# Editing a minibinder against an alpha/beta hydrolase

This site on an alpha/beta hydrolase family protein poses a problem of mixed chemistry. Prolines, leucines and phenylalanines offer nonpolar surface, but they lie among loops rich in serine, aspartate and glycine. A binder has to cover the nonpolar parts without stranding polar groups that would otherwise bond to water.

Target sequence: MESFTWANTSTDHPEKTKVAVLLPGSGYPVEGPVLFWIGEMLGSLGWHVQAVRWTPDDSPGAAPHEFAANAAEQAFADAPDADQRLIVAKSFSTLCIPWAEKARIPGIWLTPLLTDGSVRITINASSKDDLFIGGSSDGLWDGGRKTESAGTFFEVPGADHSLQISNDWRASQQAQAEVFARVEEFILGLG

Starting binder, 64 residues in three helices: SQKKFLEEMIIIIYTALKNMKKEKPTEKIDKALKKVFEVADKLNDGEGTFKELLKILFKIMASI

Computed backbone of the complex, before any changes:
């Protein structure tokens, strides 16, 4: 895997350095609509955005959960030293949730893999600084959202694992606009 | 190892598909399960490259 500085990263010199990492899904790159516009939003809100790209020949010396955690950790290491850190992760990359909880890094978890046991267990212990977003038509967005988690949950009616409404591009855009509104509210609430 | 990575990915995807099938069985889920079993067989027989098998598993996960 490799990380890179997002093109719309803030060039301001604030008193507080805010770094967000943008982690792709297995078949959903950071240039996918949902991740792309969140990256643009973060840059416009004064965050340094460090994005990750999977390379086909990456050596997975680690298991999937550790691989996702290593991606997040490497992206932060490649970015400026941060006073405030945020993870934005899609699908496969949400396997890093146990690592993020241990590191006490808040996250925006898009279409999280709630069928994974370690993800589910960790979400029950998650802080108020986590946002979980998934579609009601997403099979991986199951069971786990019924737990008494301290995190904030937003279910998108009719959306699939890409946060799209099947065969309806206009409804998909409307659904994703609601996602972006909730993401923005969450980011501004971090302080 | 590459083999261990693929084995754990297979378990993650299989667990998701099994839960989905239990809740709402569909032909799409059955086809996805068949593809997962084909990857598992190839892995056990030492067939296919790491990149080839991982690409198939990622495609299955994205299509769920």

All structures and effects on binding here are a prediction model's estimates, and none is measured.

Initially, binder helix 1 runs from target P60 and P64 to target G139 and L140, while helix 3 lies against target P56, F92 and L113. Each step edits the best design so far, called the reference, and is compared with it. Residues belong to the binder unless marked as the target's.

## Step 1: I64Q

If I64Q is introduced, binding is predicted to weaken. I64, the binder's terminal residue, packs against target L140, and the variant has no reliable placement on the target. Glutamine replaces a branched hydrocarbon with a polar amide, probably a poorer partner for leucine. The starting design remains the reference.

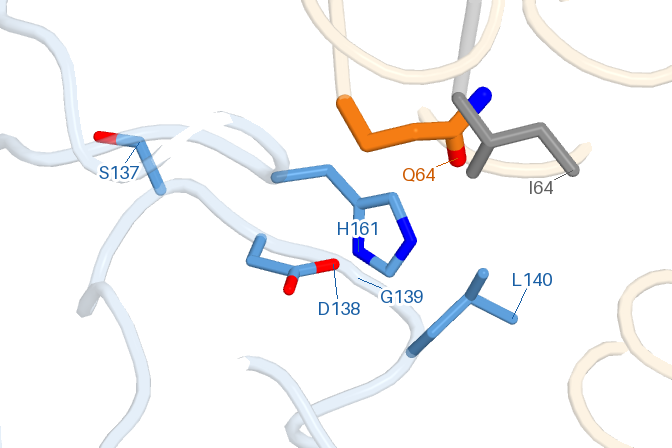
I64Q near target G139, L140 and H161, with the old side chain gray, the new one orange and target residues blue. Dashes in these pictures mark polar contacts in a single prediction; the description keeps to bonds found in a majority of the models.

## Step 2: M9L/F50M/F58H

Once M9L/F50M/F58H is made, the modelled interaction is undermined. In the reference, M9 meets target P64 and F92, F50 covers target P60, and F58 lies against target S26 and F92. The edits add branching at 9, remove a ring at 50 and make the ring at 58 more polar. Any could spoil the nonpolar fit, but the model cannot place the variant with confidence. The set is dropped.

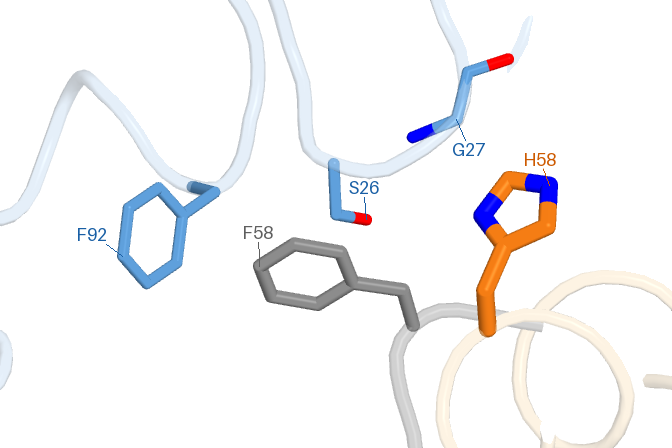
F58H, overlaid on the earlier pose, beside target S26, G27 and F92.

## Step 3: E8H/F58H/M61Y

The predicted effect of E8H/F58H/M61Y is a reduction in binding. Before editing, E8 touches target P64, F58 touches target F92 and M61 rests on target L113. Histidine offers a less hydrophobic face than phenylalanine, and tyrosine is bulkier and stiffer than methionine. These are only possible causes, since the edits come together and the pose is uncertain. None is kept.

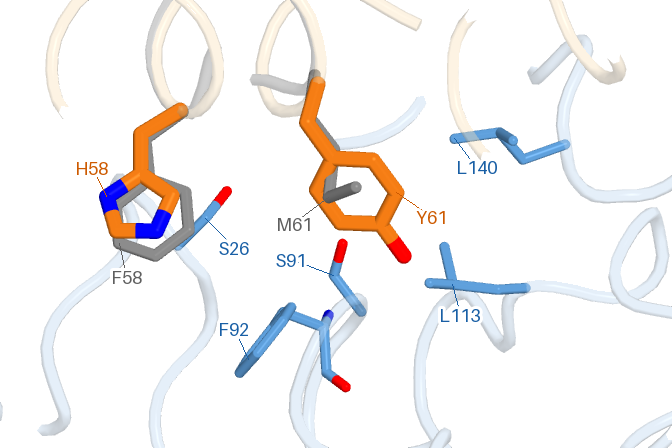
M61Y and F58H, overlaid on the earlier pose, near target S26, F92 and L113.

## Step 4: E8K/F50M/F58R

For E8K/F50M/F58R, the predicted outcome is a loss of affinity, with no dependable pose. The charge beside target P64 is reversed, and the rings on target P60 and F92 give way to flexible chains. Arginine may be costly at 58, because a charge shielded from water needs a polar partner, though this set does not isolate it. The reference stands.

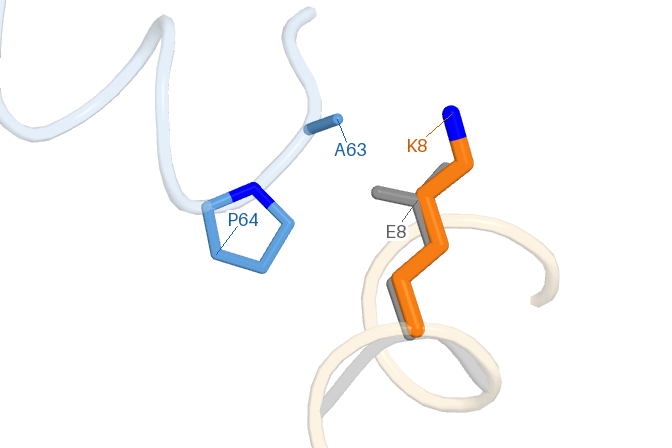
E8K, overlaid on the earlier pose, next to target A63 and P64.

## Step 5: Q2V/F5V/M61N

Variant Q2V/F5V/M61N shows a computed loss in affinity. F5 is central to the starting interface, reaching target P60, A63, P64, F67 and F92, and valine is probably too short to span that patch. The side chains against target P60 (Q2) and target L113 (M61) also shrink, so the loss cannot be pinned on F5V. The variant finds no clear position and is set aside.

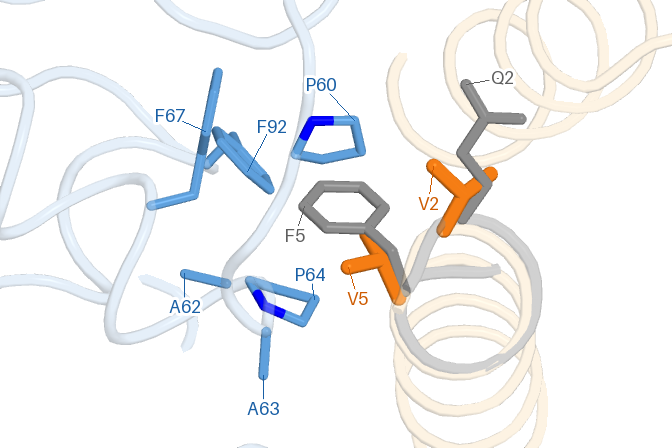
F5V and Q2V, overlaid on the earlier pose, with target P60, P64, F67 and F92.

## Step 6: K4F

Under K4F, predicted affinity moves downward. K4 has no persistent target contact, and the variant cannot be placed reliably, so contacts do not explain the result. An exposed phenylalanine may simply suit this helix less well than a water-soluble lysine. K4 stays.

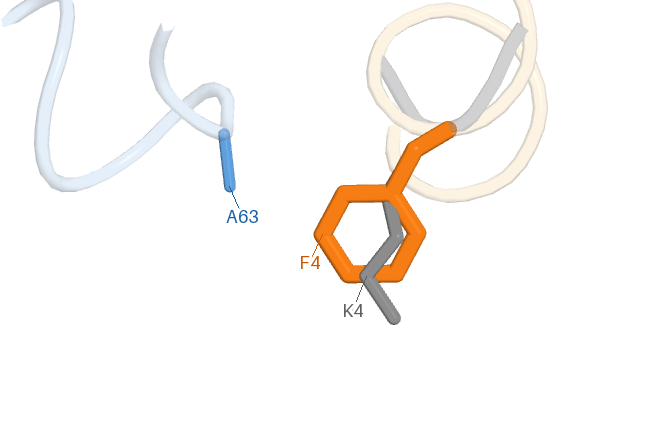
K4F, overlaid on the earlier pose, near target A63.

## Step 7: E8L/M20Y/K51F

With E8L/M20Y/K51F, binding is expected to weaken. The original residues touch target P64, G139 and P56, respectively. Leucine and phenylalanine are reasonable partners for proline in principle, but they remove two charges from the binder, while tyrosine brings a rigid ring to the target's glycine loop. No trustworthy pose emerges to show which change matters, and all three are discarded.

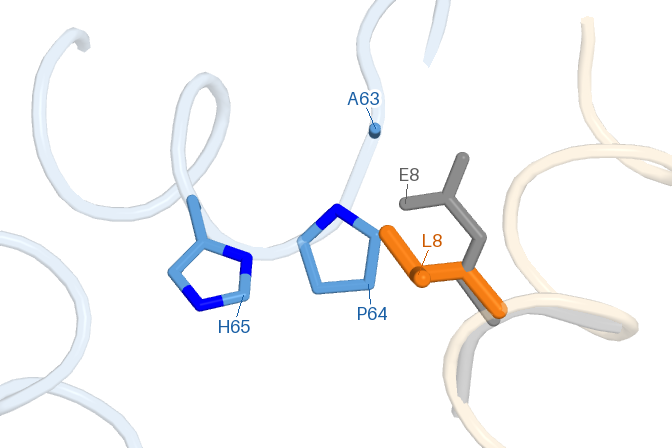
E8L, overlaid on the earlier pose, beside target A63, P64 and H65.

## Step 8: E8R/A16S/F58M

Once E8R/A16S/F58M is in place, the predicted interaction is weaker. Arginine reverses the charge by target P64, serine adds a hydroxyl where A16 meets target T115 and L140, and methionine removes the ring against target F92. Lost aromatic packing or a crowded hydroxyl could contribute, but the new contacts cannot be resolved. The reference is unchanged.

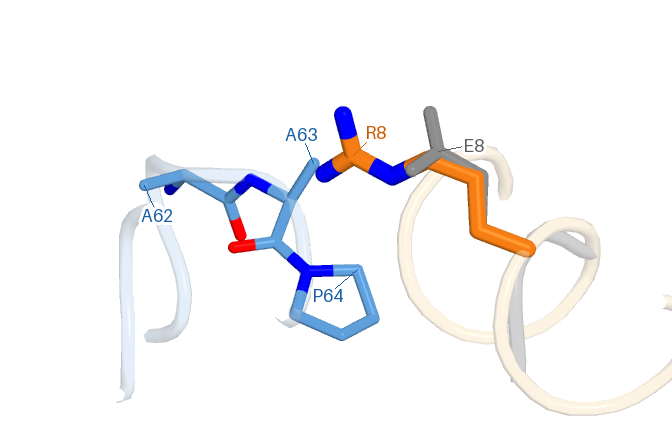
E8R, overlaid on the earlier pose, near target A62, A63 and P64.

## Step 9: A16G

The computed effect of A16G is an improvement. The alanine methyl presses on target T115 and L140, whereas glycine only grazes these and target G139. One helical turn away, I12 gains packing against target L113 and D116 and a backbone hydrogen bond to target T115.

Glycine usually costs helix stability, but here losing the methyl seems to let helix 1 settle closer to the target loops. A residue can therefore help by making room for its neighbors. This variant becomes the reference.

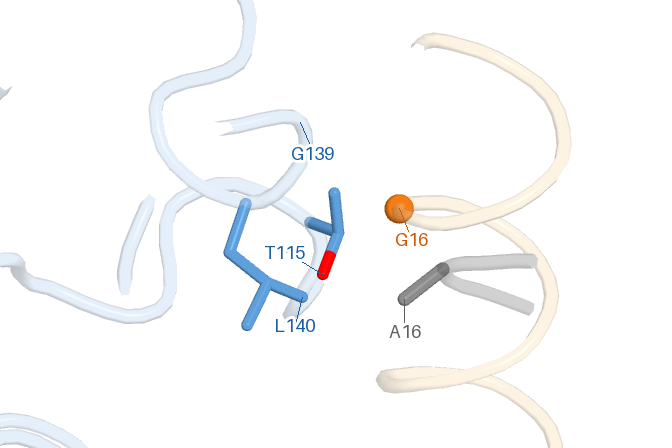
A16G facing target T115, G139 and L140.

## Step 10: Q2R/G16A/N19Q

For Q2R/G16A/N19Q, the prediction is a large loss of affinity. In the reference, Q2 brushes target S59 and N19 hydrogen-bonds to the backbone of target G139. The variant has no credible pose. Restoring the methyl at 16 plausibly undoes the close fit of step 9, but the longer amide at 19 or the new charge at 2 could also interfere. The edits are not retained.

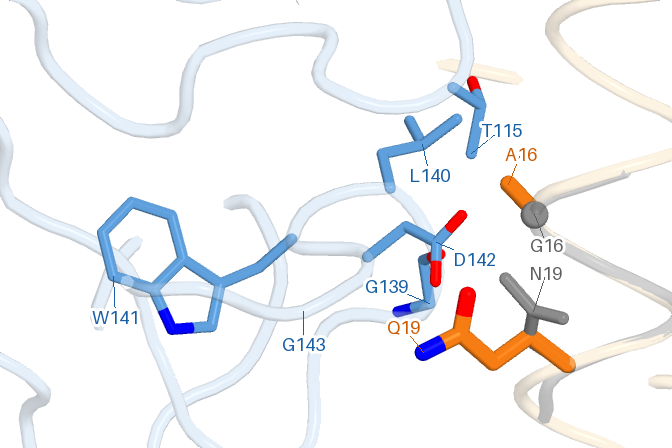
N19Q and G16A, overlaid on the earlier pose, near target T115, G139, L140 and D142.

## Step 11: F37E

Variant F37E gives a large gain in predicted affinity. Position 37 is on helix 2, and neither residue makes lasting contact with the target, so the interface offers no explanation. Glutamate may favor the binder's own fold, perhaps by pairing with nearby lysines, but that is conjecture. F37E joins A16G in the reference.

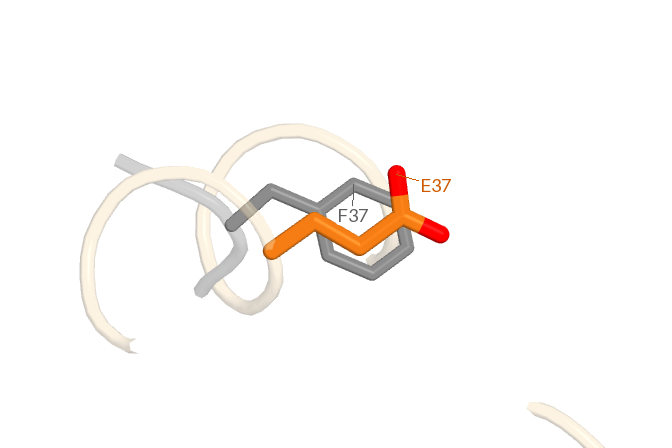
F37E, with no target residue close enough to be drawn.

## Step 12: F5Y

Under F5Y, predicted affinity hardly moves. Tyrosine keeps the contacts with target A63 and P64 but gives up those with target P60, F67 and F92. Meanwhile, K51 gains contact with target D57, and F58 with target P56. The added hydroxyl may shift the ring away from the nonpolar patch, with helix 3 making up the difference. The reference keeps F5.

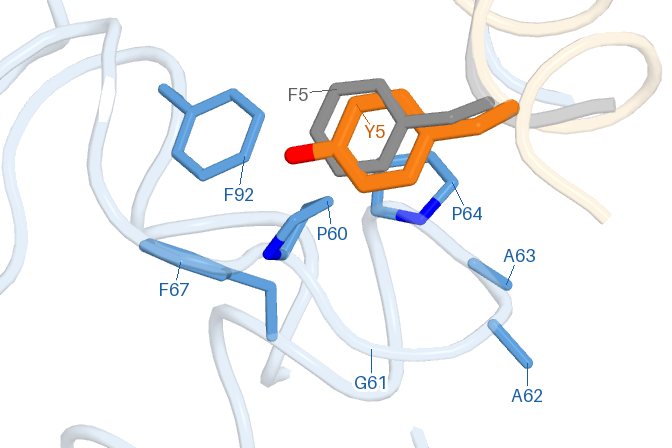
F5Y among target P60, A63, P64, F67 and F92.

## Step 13: I64Y

If I64Y is introduced, modelled binding weakens sharply. I64 packs against target L140 and H161 in the current reference. Tyrosine loses that packing and makes only a backbone-to-backbone hydrogen bond with target H161, while N19 loses its bond to target G139. The large ring probably cannot fit where isoleucine sits, and the disturbance appears to reach helix 1. I64 is retained.

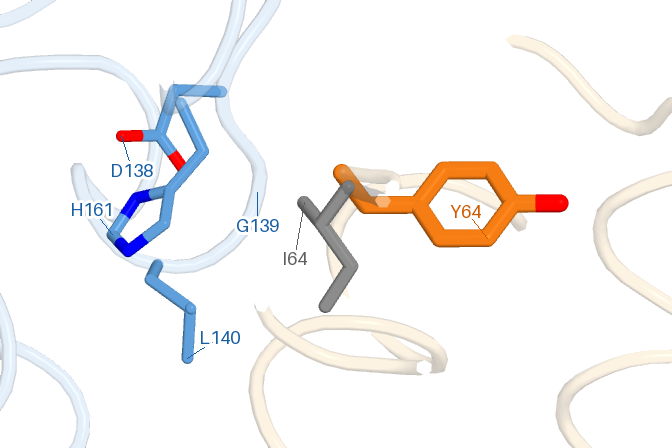
I64Y beside target G139, L140 and H161.

## Step 14: I64Q

Once I64Q is made in the current reference, the predicted interaction is severely undermined. Glutamine leaves target L140 and only skims target D160 and H161. N19 again loses its bond to target G139, and F5 loses target F67. New contacts from F50, K51 and F58 to target S59, D57 and P56, respectively, evidently do not compensate.

Together with steps 1 and 13, this suggests that a compact hydrophobic side chain anchors this end of the interface. Isoleucine stays.

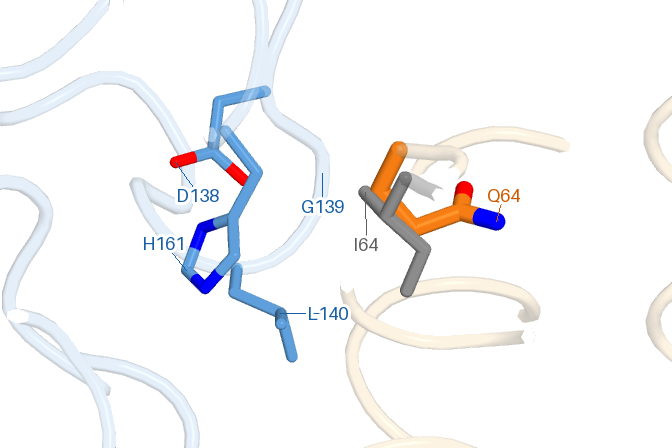
I64Q near target D138, G139, L140 and H161.

## Step 15: E8D/T15K/L54A

Judged against the reference, the predicted effect of E8D/T15K/L54A is an improvement. The shorter D8 still packs against target P64 but lacks the hydrogen bond that E8 makes to target H65. K15 touches target T115, as threonine does, and position 54 has no regular target contact before or after. F5 loses its contact with target A63.

These contacts do not account for the gain. Lysine generally suits a helix better than threonine, which may help, but no edit can be credited alone. All three enter the reference.

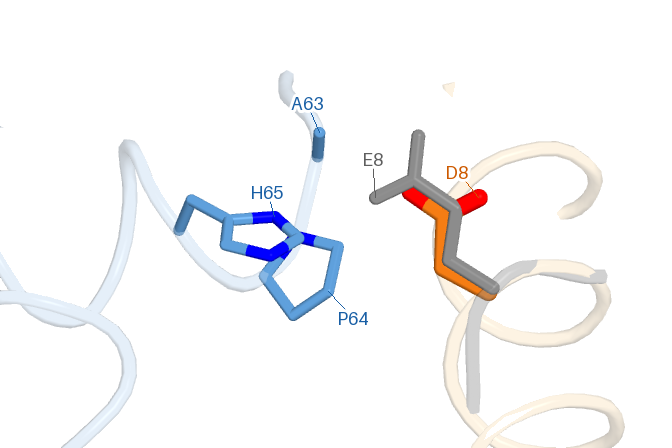
E8D next to target A63, P64 and H65.

## Step 16: Q2R/G16A/V39T

For Q2R/G16A/V39T, the computed outcome is a large loss of affinity, and the pose is unresolved. Arginine replaces a glutamine that now hydrogen-bonds to target S59, alanine refills the space by target T115 and L140, and threonine adds polarity on helix 2, away from the interface. As in step 10, crowding at 16 is plausible, but both sets also contain Q2R, so the two cannot be separated. The reference holds.

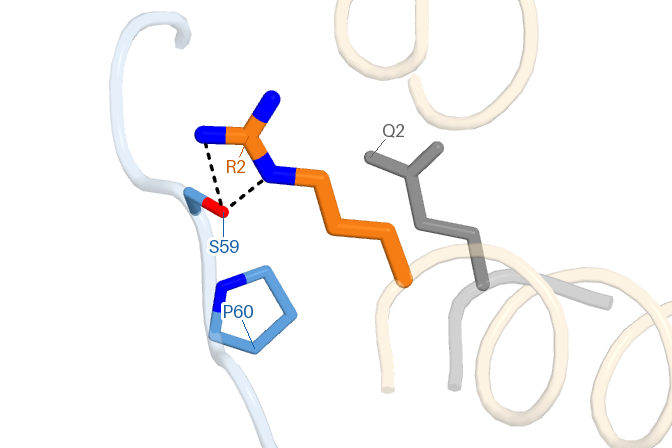
Q2R beside target S59 and P60.

## The resulting design

The best design comes from step 15 and carries E8D/T15K/A16G/F37E/L54A. Its predicted binding is far better than that of the start, and its interface is modelled with confidence.

Final sequence: SQKKFLEDMIIIIYKGLKNMKKEKPTEKIDKALKKVEEVADKLNDGEGTFKELAKILFKIMASI

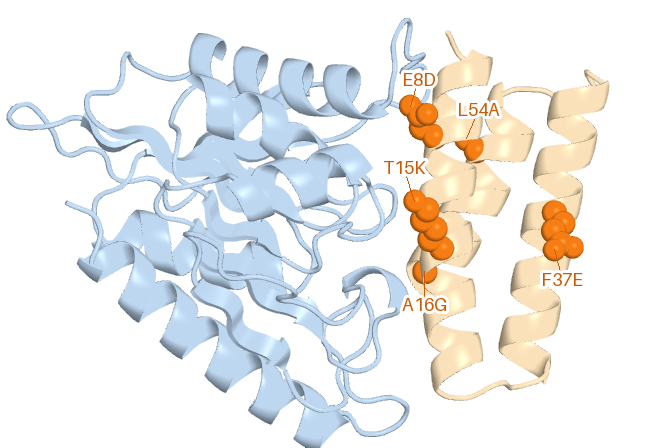
The whole final complex, with the target pale blue, the binder pale orange and side chains that differ from the start as orange spheres.

## What this target wants from a binder

The predictions favor a nonpolar center, with F5, M9, F50 and F58 covering the patch around target P60, P64, F67 and F92, and I12 and M61 meeting target L113. Tyrosine is tolerated at 5. The preferences at 9, 50, 58 and 61 are less certain because these positions change only in combinations, and I12 is never varied.

Near target T115, G139 and L140, the predictions favor a close fit: glycine at 16 to leave room, and isoleucine at 64 to pack against target L140 and H161. Small amides serve the edges, where Q2 bonds to target S59 and N19 to target G139 and D142. Away from the interface, glutamate is strongly preferred to phenylalanine at 37, and D8, K15 and A54 are supported as a group.

The modelled results argue against a side chain at 16, glutamine or tyrosine at 64, phenylalanine at 4, and sets of edits that strip aromatic rings from the nonpolar center.